# Fitting a nanobody to a Streptomyces phosphopantetheine-binding protein

The site on this phosphopantetheine-binding protein from Streptomyces poses a problem of mixed chemistry. Its largely helical surface places alanines, other nonpolar side chains and a tryptophan among arginines, a lysine and aspartates. A binder has to cover the greasy parts while accommodating the charges beside them.

Target sequence: MELRSRPVPGGSPDARSRAPRTATERALAAIWAEVLGSAQEDRERDFFGAGGDSLLVTRVVLRARKTWDIGLTVQVVLDHPVLKDLAEQIDLMVRSAQAPAQP

Starting nanobody: QVKLQQSGGGLVQPGGSLRLSCAASESISRINAIGWYRQAPGNQRELVATIYGKVLPIYADSVKGRFTISRDNAKNTVYLQMNNLEPGDTAVYYCNLERRRLGGEDEEYWGQGTQVTVSS

Backbone model:
Amino acid sequence: MELRSRPVPGGSPDARSRAPRTATERALAAIWAEVLGSAQEDRERDFFGAGGDSLLVTRVVLRARKTWDIGLTVQVVLDHPVLKDLAEQIDLMVRSAQAPAQP
Amino acid sequence: QVKLQQSGGGLVQPGGSLRLSCAASESISRINAIGWYRQAPGNQRELVATIYGKVLPIYADSVKGRFTISRDNAKNTVYLQMNNLEPGDTAVYYCNLERRRLGGEDEEYWGQGTQVTVSS
């Protein structure tokens, strides 16, 4: 009887529950790390709480536009400054661009 | 169902080079992520290199400057060029693809694994 869970998701609820989860969250965390100069391992981190400022938001927007081919704006980042929330907005934009338009 | 067919592993001396390939059965031009993870005996599977979205490559610190990930969308294939290999690079390398579904949850697919052995 296999009692152990699949090891691919490796976090425990205590220590790893806040790590970036989706591919979009992981990619956005990497963009934030490049822009902010330090690793970003907390999906609930606010960009400004992590040391971001309004100039650095512009760098995030440019990188995200190239990464996902979306029309992300500075305003969307300001409205959703928490990593998981911004990633969700990016996913919504990507999924909208992929959804078939049927009569 | 996306199928991932890996090739290109093998045995190489330290300082040598290998190129891994991973061919997907479907288009990779609009996927969320595709790349490689590796697992040595007794260790957890770890990221090696992944391309997120259209153009964002992310590398593990241990391989930066030595490994290069790239893709050919026309062939639905991603490549990992591994240069200046070290014994610590010895592992099974797994191709991984993450894809968004329309109206659904993201999907994850793994290749069969390719052994890379770096031995003096």

All structures and outcomes here are predicted by computer, and none has been checked by experiment. Numbering runs sequentially along each chain and follows no antibody scheme. Mutations are always in the nanobody, mostly described by their binding loop: CDR1, CDR2 or CDR3. Each variant is made from, and compared with, the best design so far, called the reference.

## Y to K at position 52

Q: What happens when this CDR2 tyrosine becomes a lysine?

A: Predicted binding is greatly reduced, and the reference stays. Y52 lies against the target's A23, R26 and A27 and hydrogen-bonds to R26, whereas the variant has no reliable binding pose. Lysine removes a flat packing surface and brings a positive charge toward an arginine, and either could be costly.

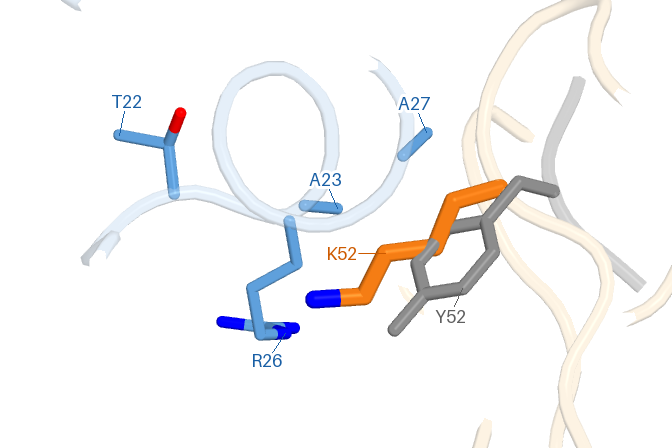
Y to K at position 52, laid onto the earlier pose near target A23, R26 and A27, with the old side chain gray, the new one orange and target residues blue. In every panel, a dashed line is a polar contact in that particular model; the description keeps to bonds found in a majority of the models.

## E to Q at position 98, R to L at 100, L to P at 102, G to I at 104

Q: How does CDR3 respond to these four mutations together?

A: The set is predicted to be severely damaging and is dropped. In the reference, E98 forms a salt bridge with target R26, and R100 forms one with target D91. L102 and G104 make no lasting contact. Neither bridge is possible in the variant, which cannot be placed with confidence, though proline and isoleucine might also distort the loop.

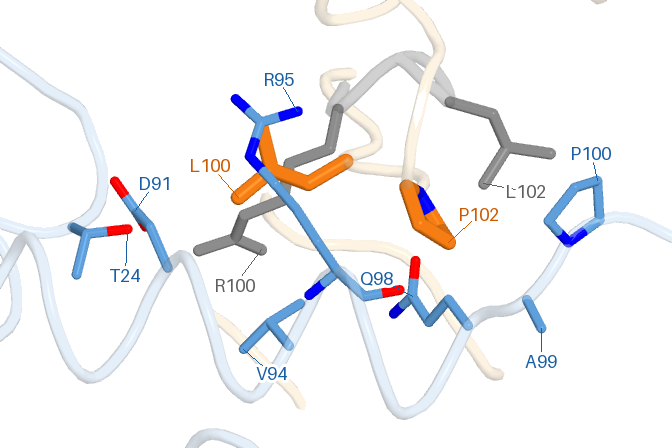
R to L at position 100 and L to P at 102, near target D91, V94 and R95.

## R to M at position 30, Y to W at 52, G to H at 53, L to M at 56

Q: What comes of one mutation in CDR1 and three in CDR2?

A: The modelled interaction gets much weaker, so the reference is kept. R30 only grazes target Q98, and G53 grazes target T67 and W68. Y52 and L56 both pack on target A27, with L56 also reaching target I31 and T67. No dependable pose remains. Larger rings at 52 and 53 may crowd the interface, but no single mutation can be blamed.

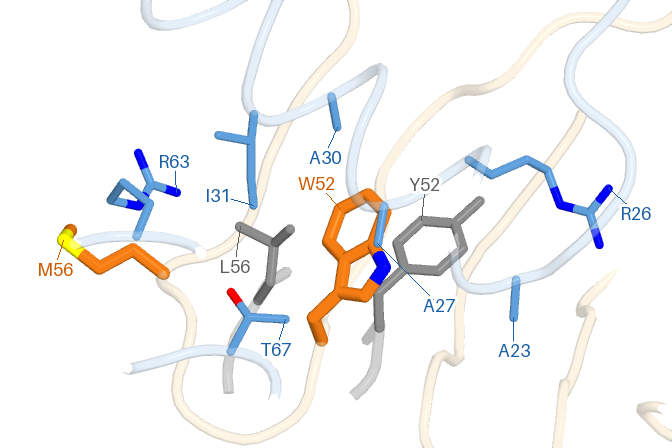
Y to W at position 52 and L to M at 56, near target R26, A27, I31 and T67.

## K to L at position 54

Q: What does leucine do in place of this CDR2 lysine?

A: It is expected to enhance affinity, and the variant becomes the reference. K54 holds target T67 through a hydrogen bond between the two backbones. L54 keeps that bond and, as the pose shifts, adds packing on target T67, W68 and D69. A compact nonpolar side chain probably settles on this patch more readily than a flexible, charged one.

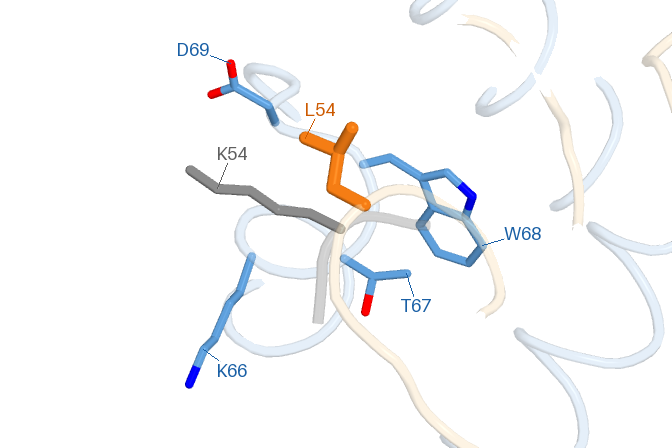
K to L at position 54, beside target T67, W68 and D69.

## I to L at position 31

Q: Does it matter which of these two isomers sits in CDR1?

A: Here leucine is predicted to be highly damaging, and isoleucine stays. The nanobody's I31 has no persistent contact with the target, yet the variant lacks a credible pose. The contacts do not explain this result.

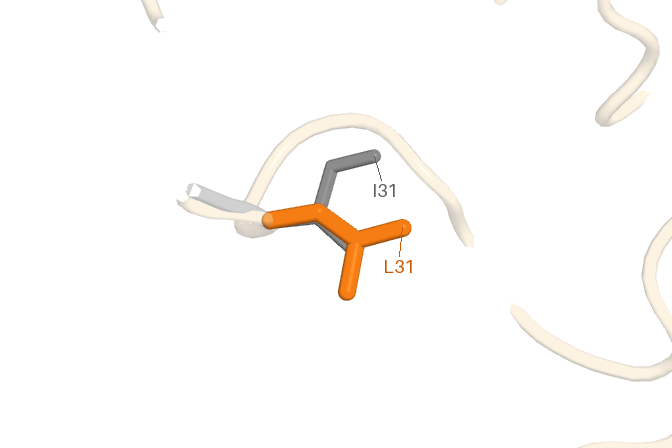
I to L at position 31, laid onto the earlier pose, with no target residue close enough to draw.

## R to I at position 30

Q: What follows when this CDR1 arginine becomes isoleucine?

A: Predicted binding falls sharply, and the mutation is set aside. In the current reference, R30 packs on target Q98 and hydrogen-bonds to its backbone. Isoleucine's side chain cannot make that bond, and no trustworthy pose emerges. This particular arrangement may depend on the arginine as a tether.

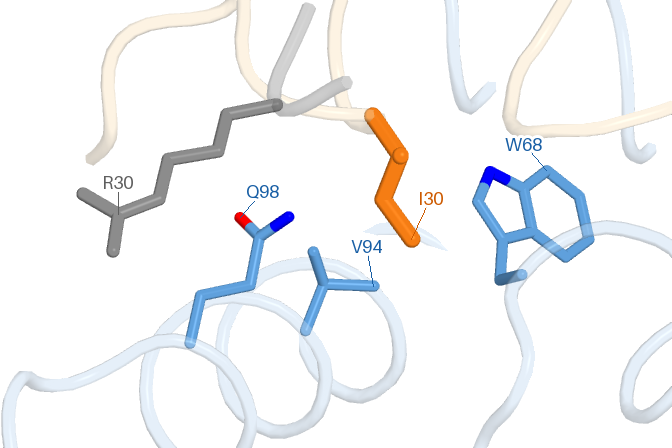
R to I at position 30, near target W68, V94 and Q98.

## R to Y at position 30, A to S at 33, L to H at 54, L to M at 56

Q: How does the nanobody fare with two mutations each in CDR1 and CDR2?

A: They are expected to reduce affinity greatly, and none is kept. The variant replaces R30 at target Q98, A33 at the edge of target A23, and both leucines that pack on target T67. Its placement is uncertain, so the individual effects cannot be separated.

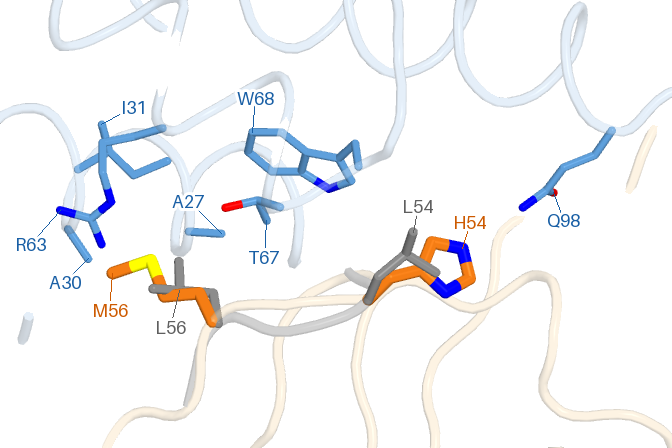
L to H at position 54 and L to M at 56, laid onto the earlier pose near target A27, I31, T67 and W68.

## R to S at position 30, N to D at 32, L to K at 54, R to Y at 100

Q: What is the effect of mutating all three loops at once?

A: The modelled interaction becomes far weaker, and the reference stands. N32 normally packs on target A23 and hydrogen-bonds to target T24. The variant alters that residue while giving up R30's hydrogen bond, the leucine at 54 and R100's salt bridge to target D91. No convincing pose is found, and the losses may well add up.

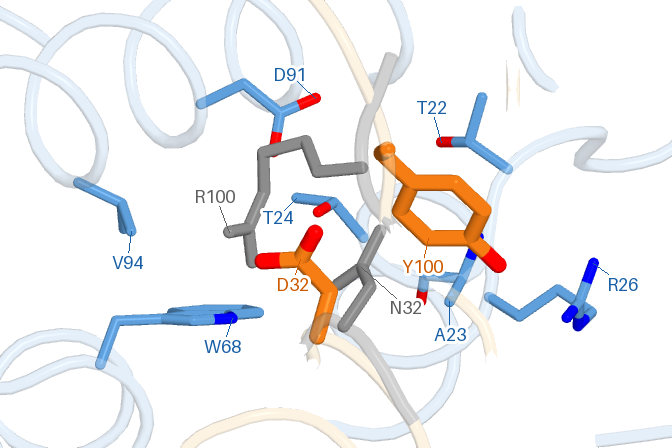
R to Y at position 100 and N to D at 32, laid onto the earlier pose near target A23, T24, D91 and V94.

## N to R at position 32, L to K at 54, V to I at 55, I to F at 58

Q: What if lysine returns to 54 and three other side chains grow?

A: Predicted binding is heavily reduced, so the variant is discarded. In the reference, N32 sits on target A23, V55 on target K66 and I58 on target A30. The variant has no well-defined pose. K54 is compatible with a pose in the starting design, so added bulk or charge elsewhere probably contributes.

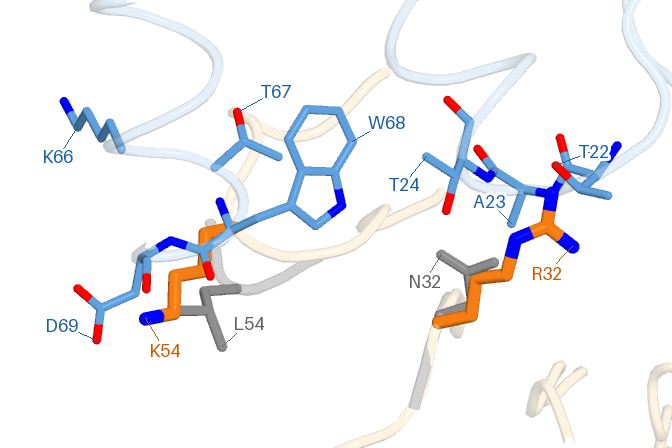
N to R at position 32 and L to K at 54, laid onto the earlier pose near target A23, T24, T67 and W68.

## R to I at position 30, P to K at 57, E to L at 98, L to F at 102

Q: What results from three nonpolar replacements and a new lysine?

A: The combination is predicted to be advantageous, and all four mutations enter the reference. The pose shifts. I30 packs on target W68 in place of R30's hold on target Q98. L98 trades the salt bridge with target R26 for packing on A23 and R26. F102 covers target D91 as well as R95, while position 57 still makes no lasting contact.

The nanobody's I31 now reaches target V94, and R100 reaches target T22. N32 loses its packing on target A23 and its hydrogen bond to T24, and Y52 loses its bond to target R26. Packing seems to compensate for the lost polar contacts, though no one mutation earns the credit. Since I30 alone is predicted to be damaging, its effect evidently depends on the other residues.

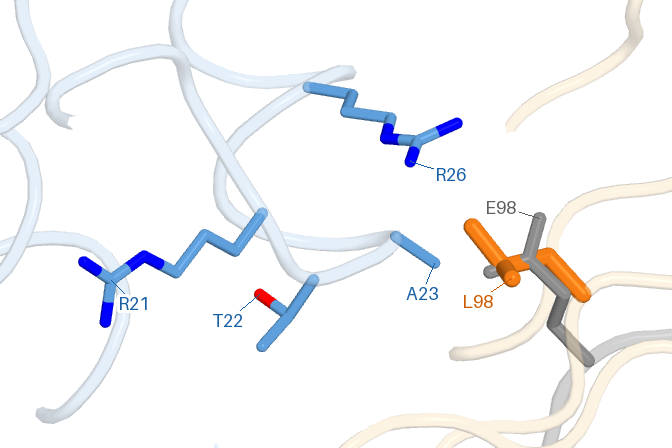
E to L at position 98, near target T22, A23 and R26.

## R to H at position 100

Q: How does histidine compare with this CDR3 arginine?

A: It is expected to reduce affinity, and R100 stays. Arginine packs on target T22 and forms a salt bridge with target D91, whereas histidine only packs on D91. Being shorter and mostly uncharged, it probably cannot replace the ion pair. L54 gains contact with target D69, but that does not make up the difference.

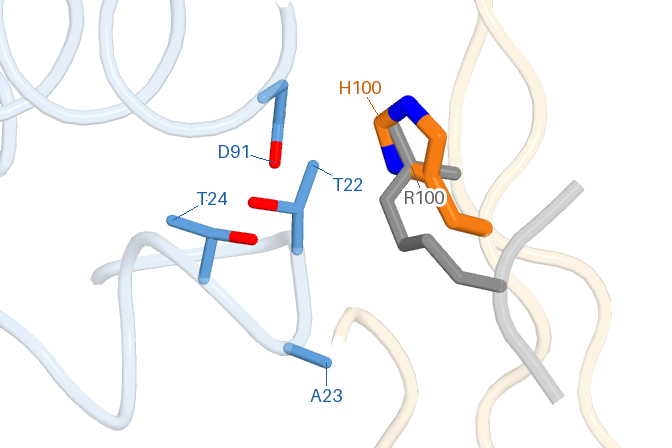
R to H at position 100, near target T22 and D91.

## I to L at position 31, in the current reference

Q: What does this isomer swap do in its new surroundings?

A: It is predicted to be tolerated, with no clear gain, so I31 is retained. Isoleucine packs on target T24 and V94, and leucine keeps only V94. Either side chain appears adequate in this pose. The contrast with the earlier attempt shows how much an outcome can depend on the reference.

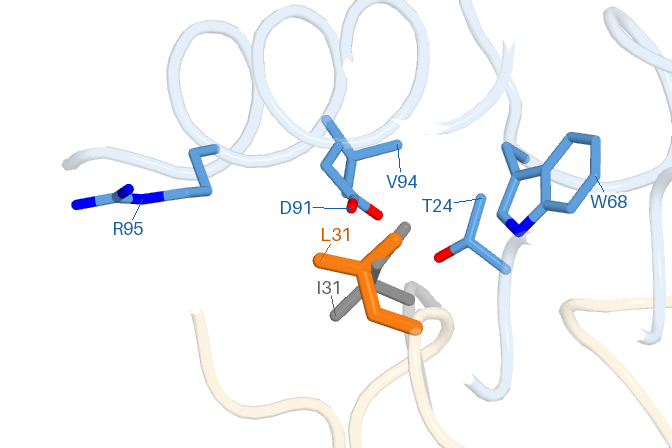
I to L at position 31, near target T24, W68 and V94.

## Y to F at position 52, V to I at 55, L to E at 98, F to L at 102

Q: What do two conservative CDR2 mutations and two CDR3 reversions produce?

A: The modelled interaction gets weaker, and the reference is unchanged. F52 keeps tyrosine's packing on target R26 and A27 and adds A23, while I55 stays on target K66. E98 forms salt bridges with target R6 and R26, but L102 leaves target D91 and R95 and merely brushes target P100.

As the pose shifts, the nanobody's I30 moves from target W68 to Q98, its I31 leaves target V94, and R100 leaves target T22. Lost packing may outweigh the salt bridges and other new contacts, although the four mutations cannot be judged separately.

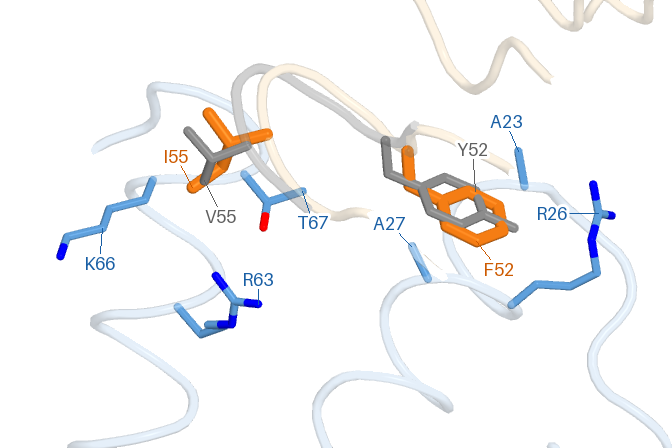
Y to F at position 52 and V to I at 55, with the old binder laid onto the new pose near target R26, A27 and K66.

## L to D at position 98

Q: How does aspartate behave at this CDR3 position?

A: Predicted binding is strongly reduced, and leucine remains. L98 packs on target A23 and R26, while D98 touches only A23 and forms no salt bridge. The pose shifts, restoring Y52's hydrogen bond to target R26 but pulling the nanobody's I30, I31 and R100 off target W68, V94 and T22, respectively. Unlike glutamate, aspartate may be too short to pair with R26.

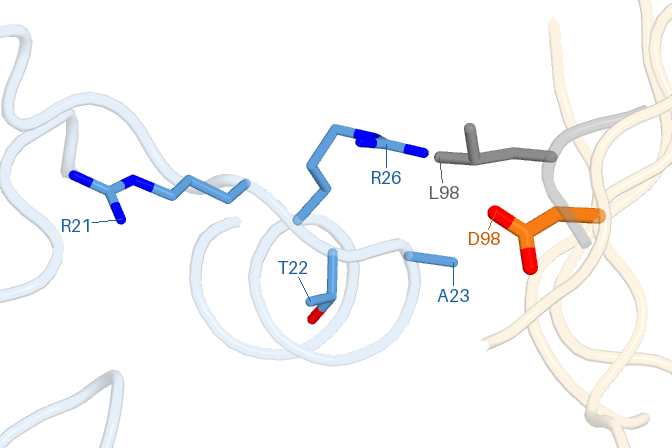
L to D at position 98, near target A23 and R26.

## L to G at position 98

Q: What happens with no side chain here at all?

A: Glycine is predicted to be very damaging and is not adopted. It cannot supply leucine's packing on target A23 and R26, and the variant has no reliable pose. An empty space and a more flexible loop are both plausible causes.

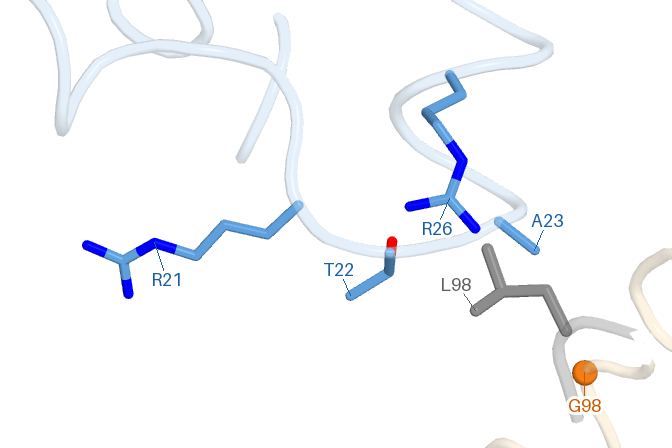
L to G at position 98, near target A23 and R26.

## Y to S at position 52

Q: What changes when a small hydroxyl side chain replaces this tyrosine?

A: The modelled interaction gets much weaker, so Y52 is kept. Tyrosine rests on target R26 and A27, whereas serine only skims target A27 and T67 in a shifted pose. Together with the lysine result, this suggests that the ring's packing surface matters.

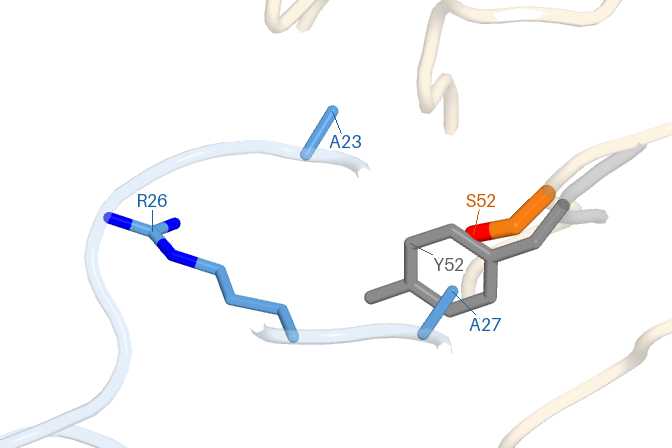
Y to S at position 52, near target A23, R26 and A27.

## N to D at position 32

Q: What does a negative charge do at this CDR1 position?

A: Predicted binding is improved, and the variant becomes the reference. Both asparagine and aspartate make only glancing contact with target A23, but the nanobody's I31 gains packing on target W68. The direct contacts do not explain the gain, which might reflect a subtle adjustment of the loop. The earlier set containing D32 had concealed any such benefit.

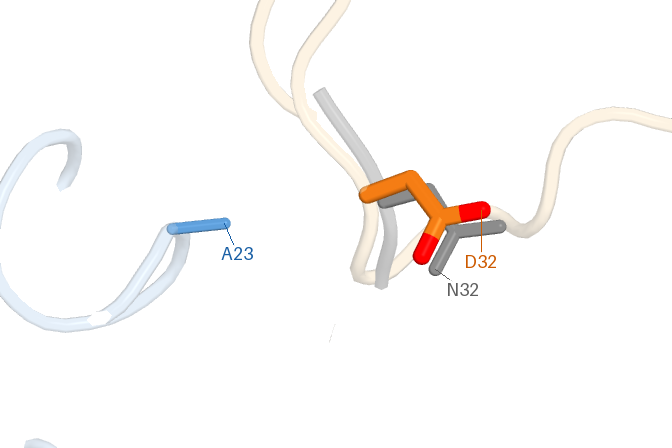
N to D at position 32, beside target A23.

## L to I at position 56

Q: How does moving the side chain's branch point affect this CDR2 residue?

A: It is expected to reduce affinity substantially, and L56 stays. Leucine spans target A27, I31 and T67. Isoleucine keeps the last two but loses A27, while V55 picks up target T67. Branching nearer the backbone probably fits less well between these target helices.

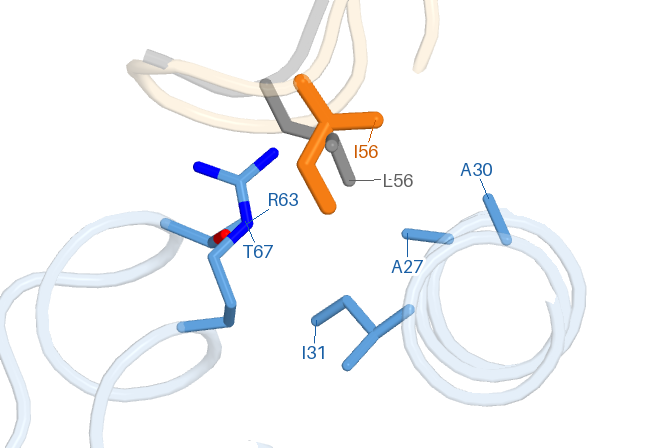
L to I at position 56, near target A27, I31 and T67.

## The resulting design

The best design overall is the variant that introduces D32 on its own. It carries I30, D32, L54, K57, L98 and F102. Its predicted binding is greatly improved over the start, and its interface is modelled with confidence.

Final nanobody: QVKLQQSGGGLVQPGGSLRLSCAASESISIIDAIGWYRQAPGNQRELVATIYGLVLKIYADSVKGRFTISRDNAKNTVYLQMNNLEPGDTAVYYCNLLRRRFGGEDEEYWGQGTQVTVSS

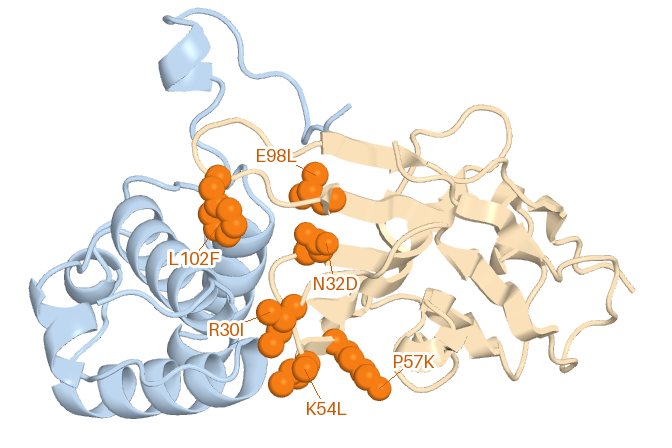
The whole final complex, with the target pale blue, the binder pale orange and side chains that differ from the start as orange spheres.

## What this target wants from a binder

The predictions favor broad, well-shaped packing supported by a few polar contacts. In CDR2, they favor tyrosine at 52 against target R26 and A27, and leucine at 56 across target A27, I31 and T67. Leucine is also preferred to lysine at 54, although its steady contact in the final design is the backbone hydrogen bond to target T67. V55 and I58 cover target K66 and A30.

In CDR3, they favor leucine at 98 on target A23 and R26, and arginine at 100 to pair with target D91. F102 lies over target D91 and R95, while D106 packs on target T22 and hydrogen-bonds to the backbone of A23. In CDR1, nonpolar side chains at 30 and 31 cover target W68, with 31 also reaching target T24 and V94, and aspartate is preferred at 32. The support for I30, K57 and F102 comes only from a combined variant.

The predictions argue against lysine or serine at 52, isoleucine at 56, aspartate or glycine at 98, and histidine at 100. They also caution against carrying a result from one reference to another, particularly at positions 30 and 31.